# Mutating a nanobody against a fungal SMP domain protein

A helix-borne phenylalanine, with an isoleucine beside it, marks the site examined here on an SMP domain-containing protein from Sordariomycetidae. All structures and effects on binding are computed, not measured.

Target sequence: MSTTEQQQLPSREELQQRAVEGHPITTDEVSKIAKTEAELTDGRGPIAGGVAATAQSLKAKQEHFIEVASEVSHKPVNEVTREDAAAVESAEARLLGHRPPKGSTAATIQSIADKNERLMSETKEES

Starting nanobody: QVQLQQSGGGLVQAGGSLRLSCAASGRTYSFYDMGWFRQAPGKEREFVGGIIGIFNSPTYADSVRGRFTISRDDAKATVYLQMNSLKPEDTAVYYCATGRNTRDLPKESKYDIWGQGTQVTVSS

In silico complex, binder last:
């Protein structure tokens, strides 16, 4: 463990990877990043678009995605709707920075919602 | 509502491998946060590893990192703990547990539902 770890900033790419993998970005961590960034700029404070700003943005996106996806995961599987899937897709896309791929949380929820819609349509046609 | 059924334990020689399974039943949800814990005789239960469900991203205790792998099969509502390069120190009863919004995977108090436990014994 080198003495320079406390004097180095994580890259924005490292922060992005951590965020999309679900590792928490905490308020304490953002504060530590901001302090380190300010020290590297001779106390002039955080740089616009810098590492601290990136960390704060990723933290907010991660927390929002967690909130939206967790609400859907609370539902009985047969009550998951296409509206639920759309909300999760939007939150996940913001976190990822692109449309969620196959195998993503959004894709899985969409598949559940589509199955529920088909079952509901089949029941209605029998009446 | 969720119930957890464990399987896959047993006796294995040091250096061997085992896979534990933790199947959710009842009104199951994809993307639960899942934790694996273990308790050796005479010791406190300790965190082994876990997965934040909506990210499908595992985290491991230092003592097992690189040797154990957590994976998930959402179609079967089952989480697996693949244990490789087993050591006698890994001998314990292994528990899976689930909770919503745990995000602090090592914290036992965040888990609402626990499996029954599976004995793993690693002989020299």

Numbering runs sequentially along each chain, not by an antibody scheme. Each mutant is built from, and compared with, the best design so far.

## S30Y + S57M

What happens when serines in CDR1 and CDR2 both grow? The ranking holds about level. Unlike S30, Y30 rests against target T108 and I112. M57 still touches target E21 but loses serine's hydrogen bond to its backbone, and binder I54 leaves target F65. Gains and losses may cancel; neither mutation is kept.

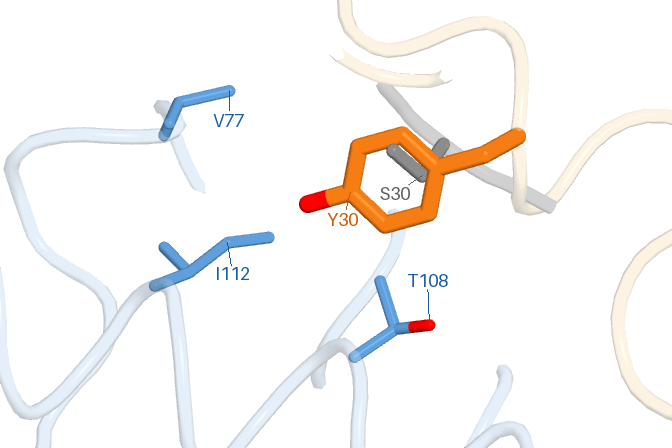
S30Y, with the old side chain gray, the new one orange, and target V77, T108 and I112 blue. The close-ups each come from a single predicted structure, whose polar contacts are dashed; only those that persist from model to model count as bonds in the text.

## S57L + N101L

Do leucines suit these polar positions? This mutant ranks lower and is dropped. Originally, S57 hydrogen-bonds to target E21, while N101 in CDR3 grazes target I66 and S70. The mutant cannot be placed reliably, and neither leucine can be blamed alone.

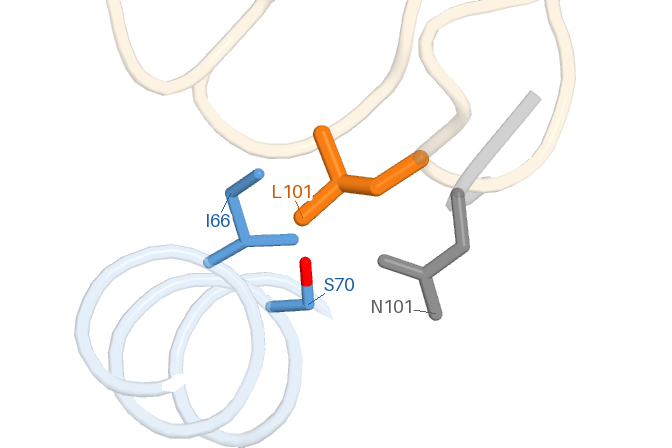
N101L laid onto the earlier pose, beside target I66 and S70.

## S57D

Can aspartate stand in for this CDR2 serine? The mutant is expected to be a much weaker binder, so S57 stays. No dependable pose emerges. Serine bonds to the backbone of target E21, and a negative charge there may be repelled by that glutamate.

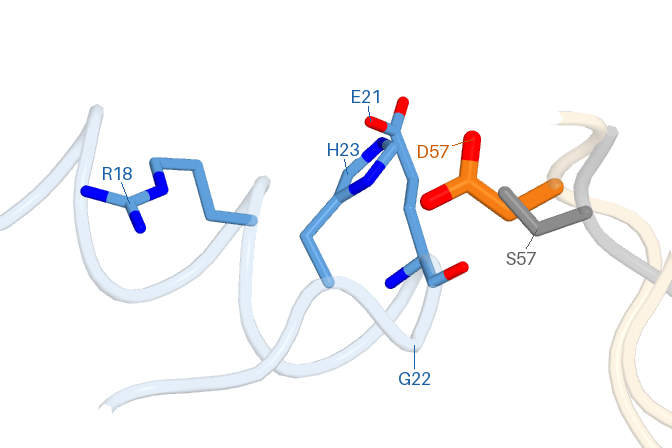
S57D laid onto the earlier pose, with target R18, E21, G22 and H23.

## R103E

What does reversing a CDR3 charge do? It lowers the ranking, and arginine is retained. R103 lies against target I66, whereas the mutant's placement is uncertain. Glutamate's shorter chain may cover that hydrophobic residue less well.

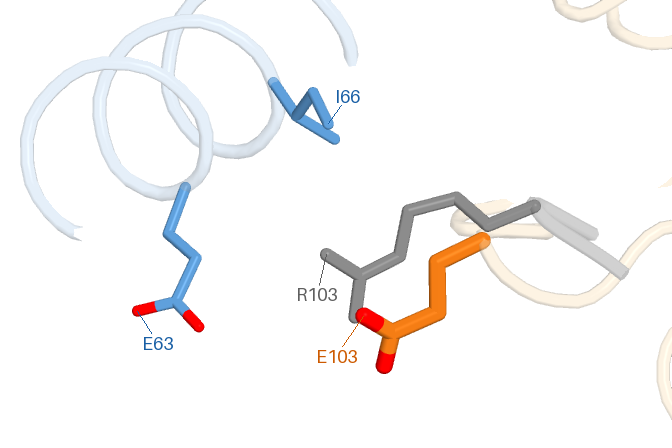
R103E near target E63 and I66.

## F55W

How does a larger aromatic ring fare in CDR2? A weaker binder is predicted, so F55 remains. It nestles among target V20, E21, G22, F65, I66 and L95. Tryptophan may be the wrong shape for this pocket, though no trustworthy pose confirms it.

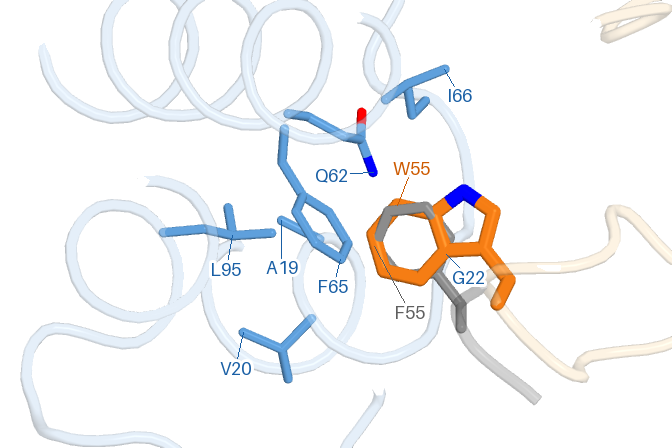
F55W among target A19, V20, G22, Q62, F65, I66 and L95.

## R100L

Does replacing this CDR3 arginine with leucine matter? The ranking hardly moves, and R100 stays. Leucine gives up a hydrogen bond to target H74 but still touches it and reaches target S73, while binder F31 loses target T108. That hydrogen bond appears dispensable.

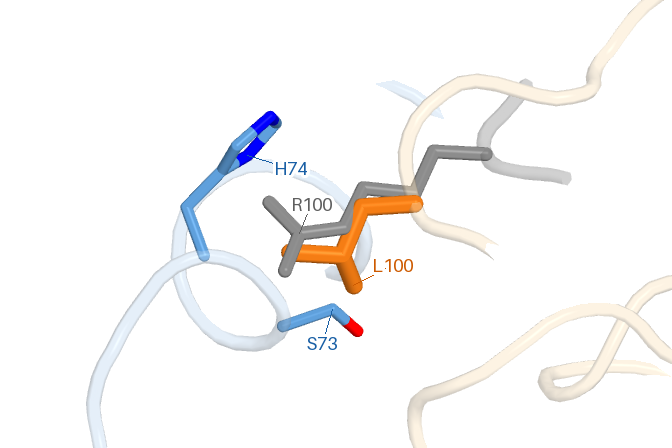
R100L beside target S73 and H74.

## N101S

What about a smaller polar residue next door? Predicted binding is essentially unchanged, and the mutation is not adopted. Where N101 only brushes target I66 and S70, the S101 backbone hydrogen-bonds to S70. Binder R100 meanwhile loses its bond to target H74.

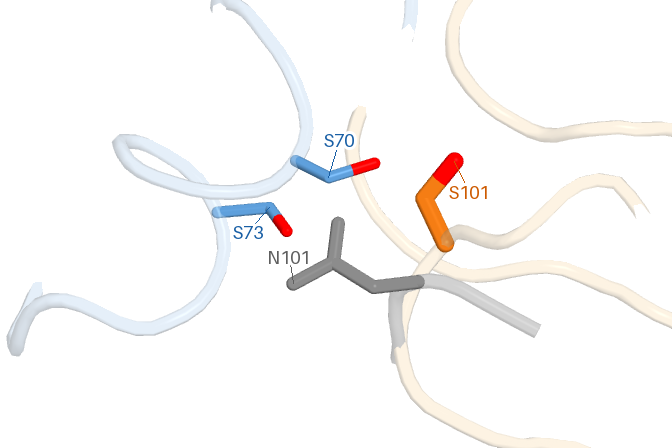
N101S, with the old binder laid onto the new pose, near target S70 and S73.

## Y29M

What follows when a CDR1 tyrosine becomes methionine? The mutant ranks higher and becomes the best design so far. Y29 leans on target S73 and bonds to the backbone of target K75; M29 makes no lasting contact. Binder I54 gains packing against target T105, but binder F31 loses target T105 and T108, and binder R100 its bond to target H74. These contacts do not explain the gain.

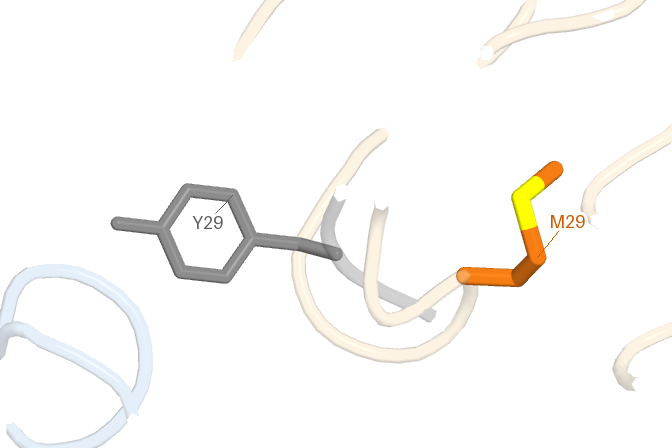
Y29M, with the old binder laid onto the new pose and no target residue close enough to draw.

## F55I + T59L

How do two aliphatic replacements in CDR2 perform? They rank far lower and are discarded. F55 contacts target V20, E21, G22, F65 and I66, while T59 merely skims target H23. Losing the ring is a plausible cause, but the mutations are not separated and the new pose is unreliable.

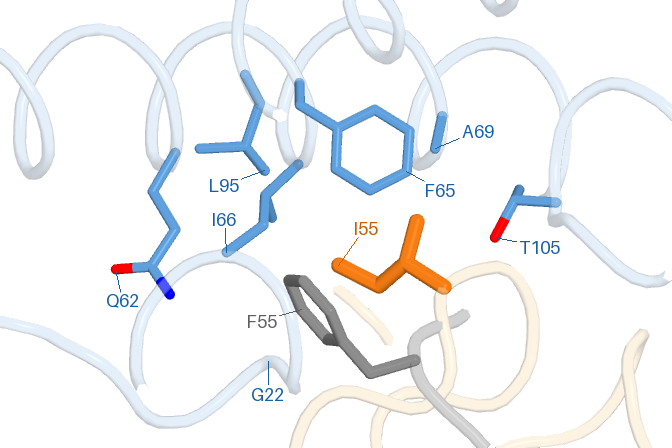
F55I with target G22, Q62, F65, I66, A69, L95 and T105.

## F31L + Y32H

What if neighbouring CDR1 aromatics both shrink? The result is expected to be a stronger binder, and both mutations carry forward. F31 touches target S73 and I109; L31 adds target A69 and V72. H32 meets target S73, where Y32 had no stable contact.

Binder S30 also gains target T108, and binder R103 bonds to the backbone of target G22, although binder I54 loses its packing on target T105. The loop may fit more closely, but neither mutation earns the credit alone.

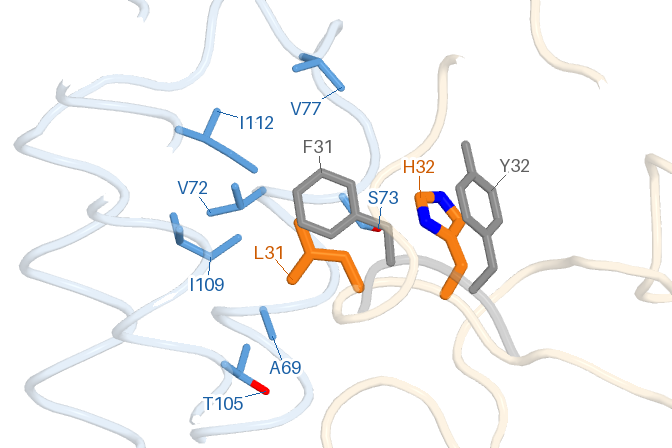
F31L + Y32H with target A69, V72, S73, V77, T105, I109 and I112.

## I54H

Can histidine take this CDR2 isoleucine's place? The ranking falls sharply, so I54 stays. Isoleucine sits on target F65, I66 and A69, with its backbone bonded to target T105. The mutant has no convincing placement; a polar ring probably suits this hydrophobic patch poorly.

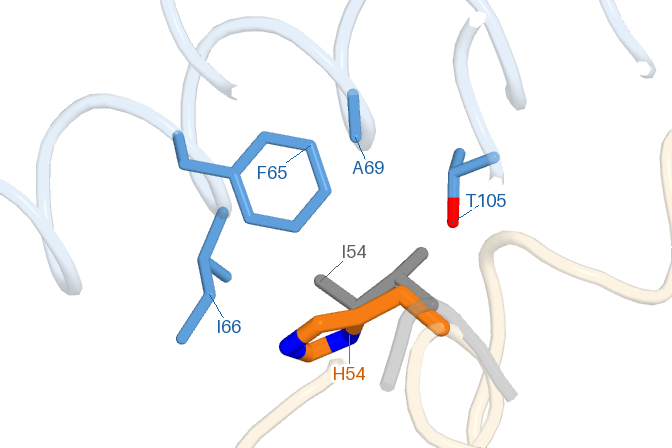
I54H beside target F65, I66, A69 and T105.

## S57I

How does isoleucine do at binder position 57? Much weaker binding is predicted, and serine is kept. I57 only grazes target E21, without serine's bond to its backbone, and binder R103 loses its bond to target G22. Since methionine also lost the E21 bond yet was tolerated alongside S30Y, isoleucine's rigid branching may add to the cost.

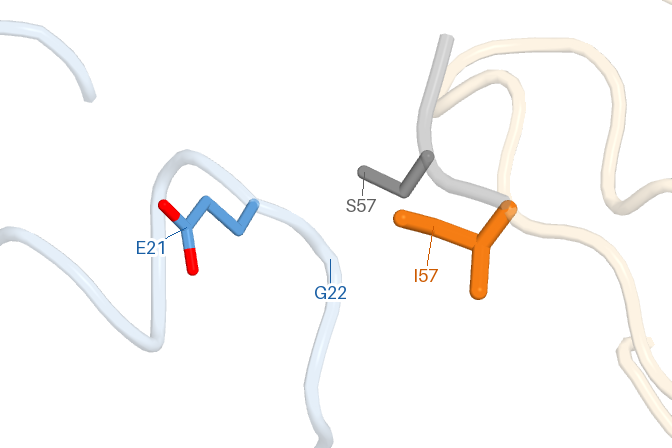
S57I next to target E21 and G22.

## G53A

Does one added methyl group in CDR2 register? This mutant ranks far lower and is set aside. G53 lightly brushes target T105, and A53 has no persistent contact. So small a contact change explains little; the loop may need glycine's backbone freedom.

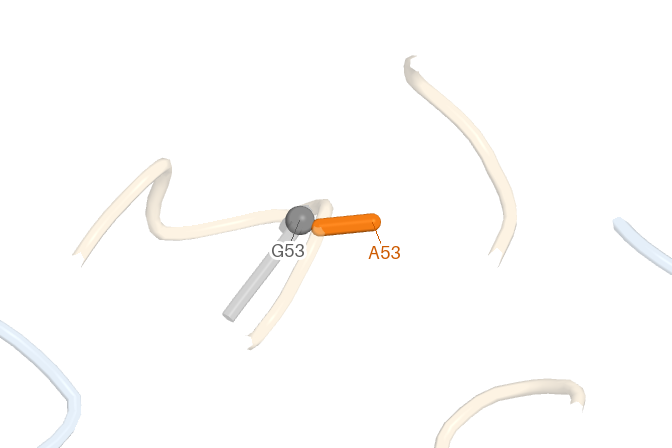
G53A, with no target residue near enough to show.

## L31R

What does a positive charge do here in CDR1? The mutant is expected to be a far weaker binder, so L31 remains. Arginine trades leucine's packing on target A69, V72, S73 and I109 for a hydrogen bond to target T105. The pose shifts: binder S30 leaves target T108, while binder I54 packs against target T105 and the backbone of binder G99 bonds to target H74. These additions apparently cannot replace leucine's hydrophobic fit.

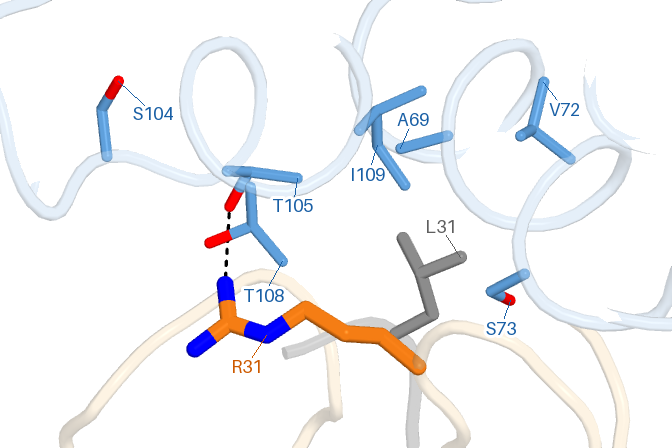
L31R among target A69, V72, S73, S104, T105, T108 and I109.

## F55I + S57K

What comes of pairing isoleucine with lysine in CDR2? The ranking drops steeply, and neither is kept. F55 had engaged target E21, G22, Q62, F65 and I66, and S57 the backbone of target E21. The mutant's pose is unresolved. Both mutants containing F55I fare badly, though neither isolates it.

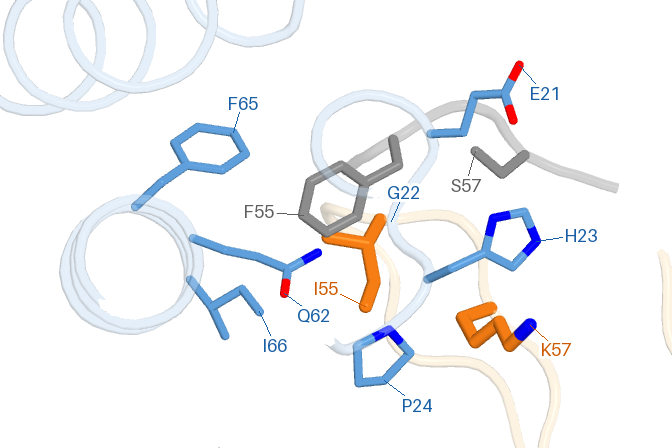
F55I + S57K with target E21, G22, H23, P24, Q62, F65 and I66.

## S30V

How does valine compare with serine at this CDR1 position? It ranks higher and is adopted. S30 touches only target T108, whereas V30 spans target T105, T108 and I109, whose methyl groups likely welcome a nonpolar neighbour. Target V77 also gains a backbone-to-backbone hydrogen bond with binder G26 and contact with binder T28.

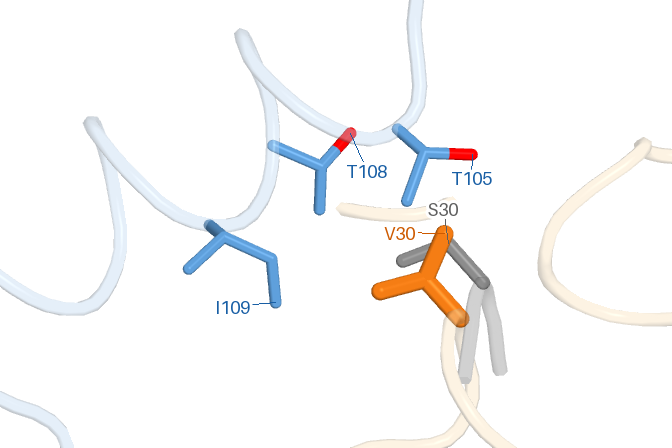
S30V against target T105, T108 and I109.

## Y29M + S30V + F31L + Y32H

The best design overall carries these mutations, ranks far above the start, and has a confidently predicted interface.

Final nanobody: QVQLQQSGGGLVQAGGSLRLSCAASGRTMVLHDMGWFRQAPGKEREFVGGIIGIFNSPTYADSVRGRFTISRDDAKATVYLQMNSLKPEDTAVYYCATGRNTRDLPKESKYDIWGQGTQVTVSS

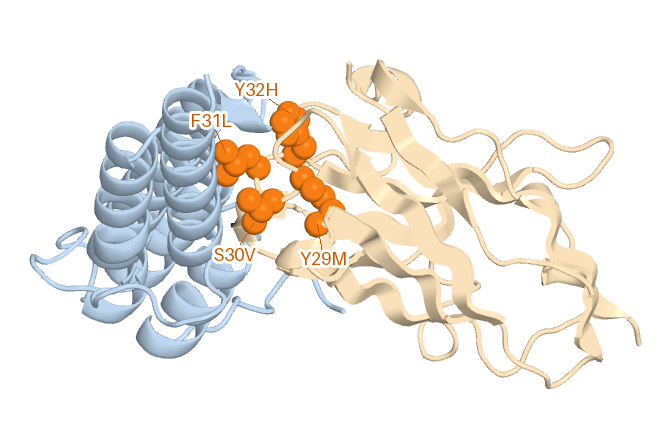
The final complex, with the target pale blue, the binder pale orange and the mutated side chains as orange spheres.

In CDR2, the predictions favor hydrophobic I54 and aromatic F55 over target F65 and I66, flanked by glycine at 53 and a small hydrogen-bonding serine at 57. In CDR1, they favor compact nonpolar V30 and L31 around target I109, together with M29, H32 on target S73, and G26 and T28 along target V77. Binder R103 suits its place, touching target P24 and I66 and bonding to target G22 and Q62, while framework D74 bonds to target T108.

The predictions argue against arginine at binder position 31, even alanine's bulk at 53, histidine at 54, replacing the phenyl ring at 55, acidic or branched side chains at 57, and charge reversal at 103.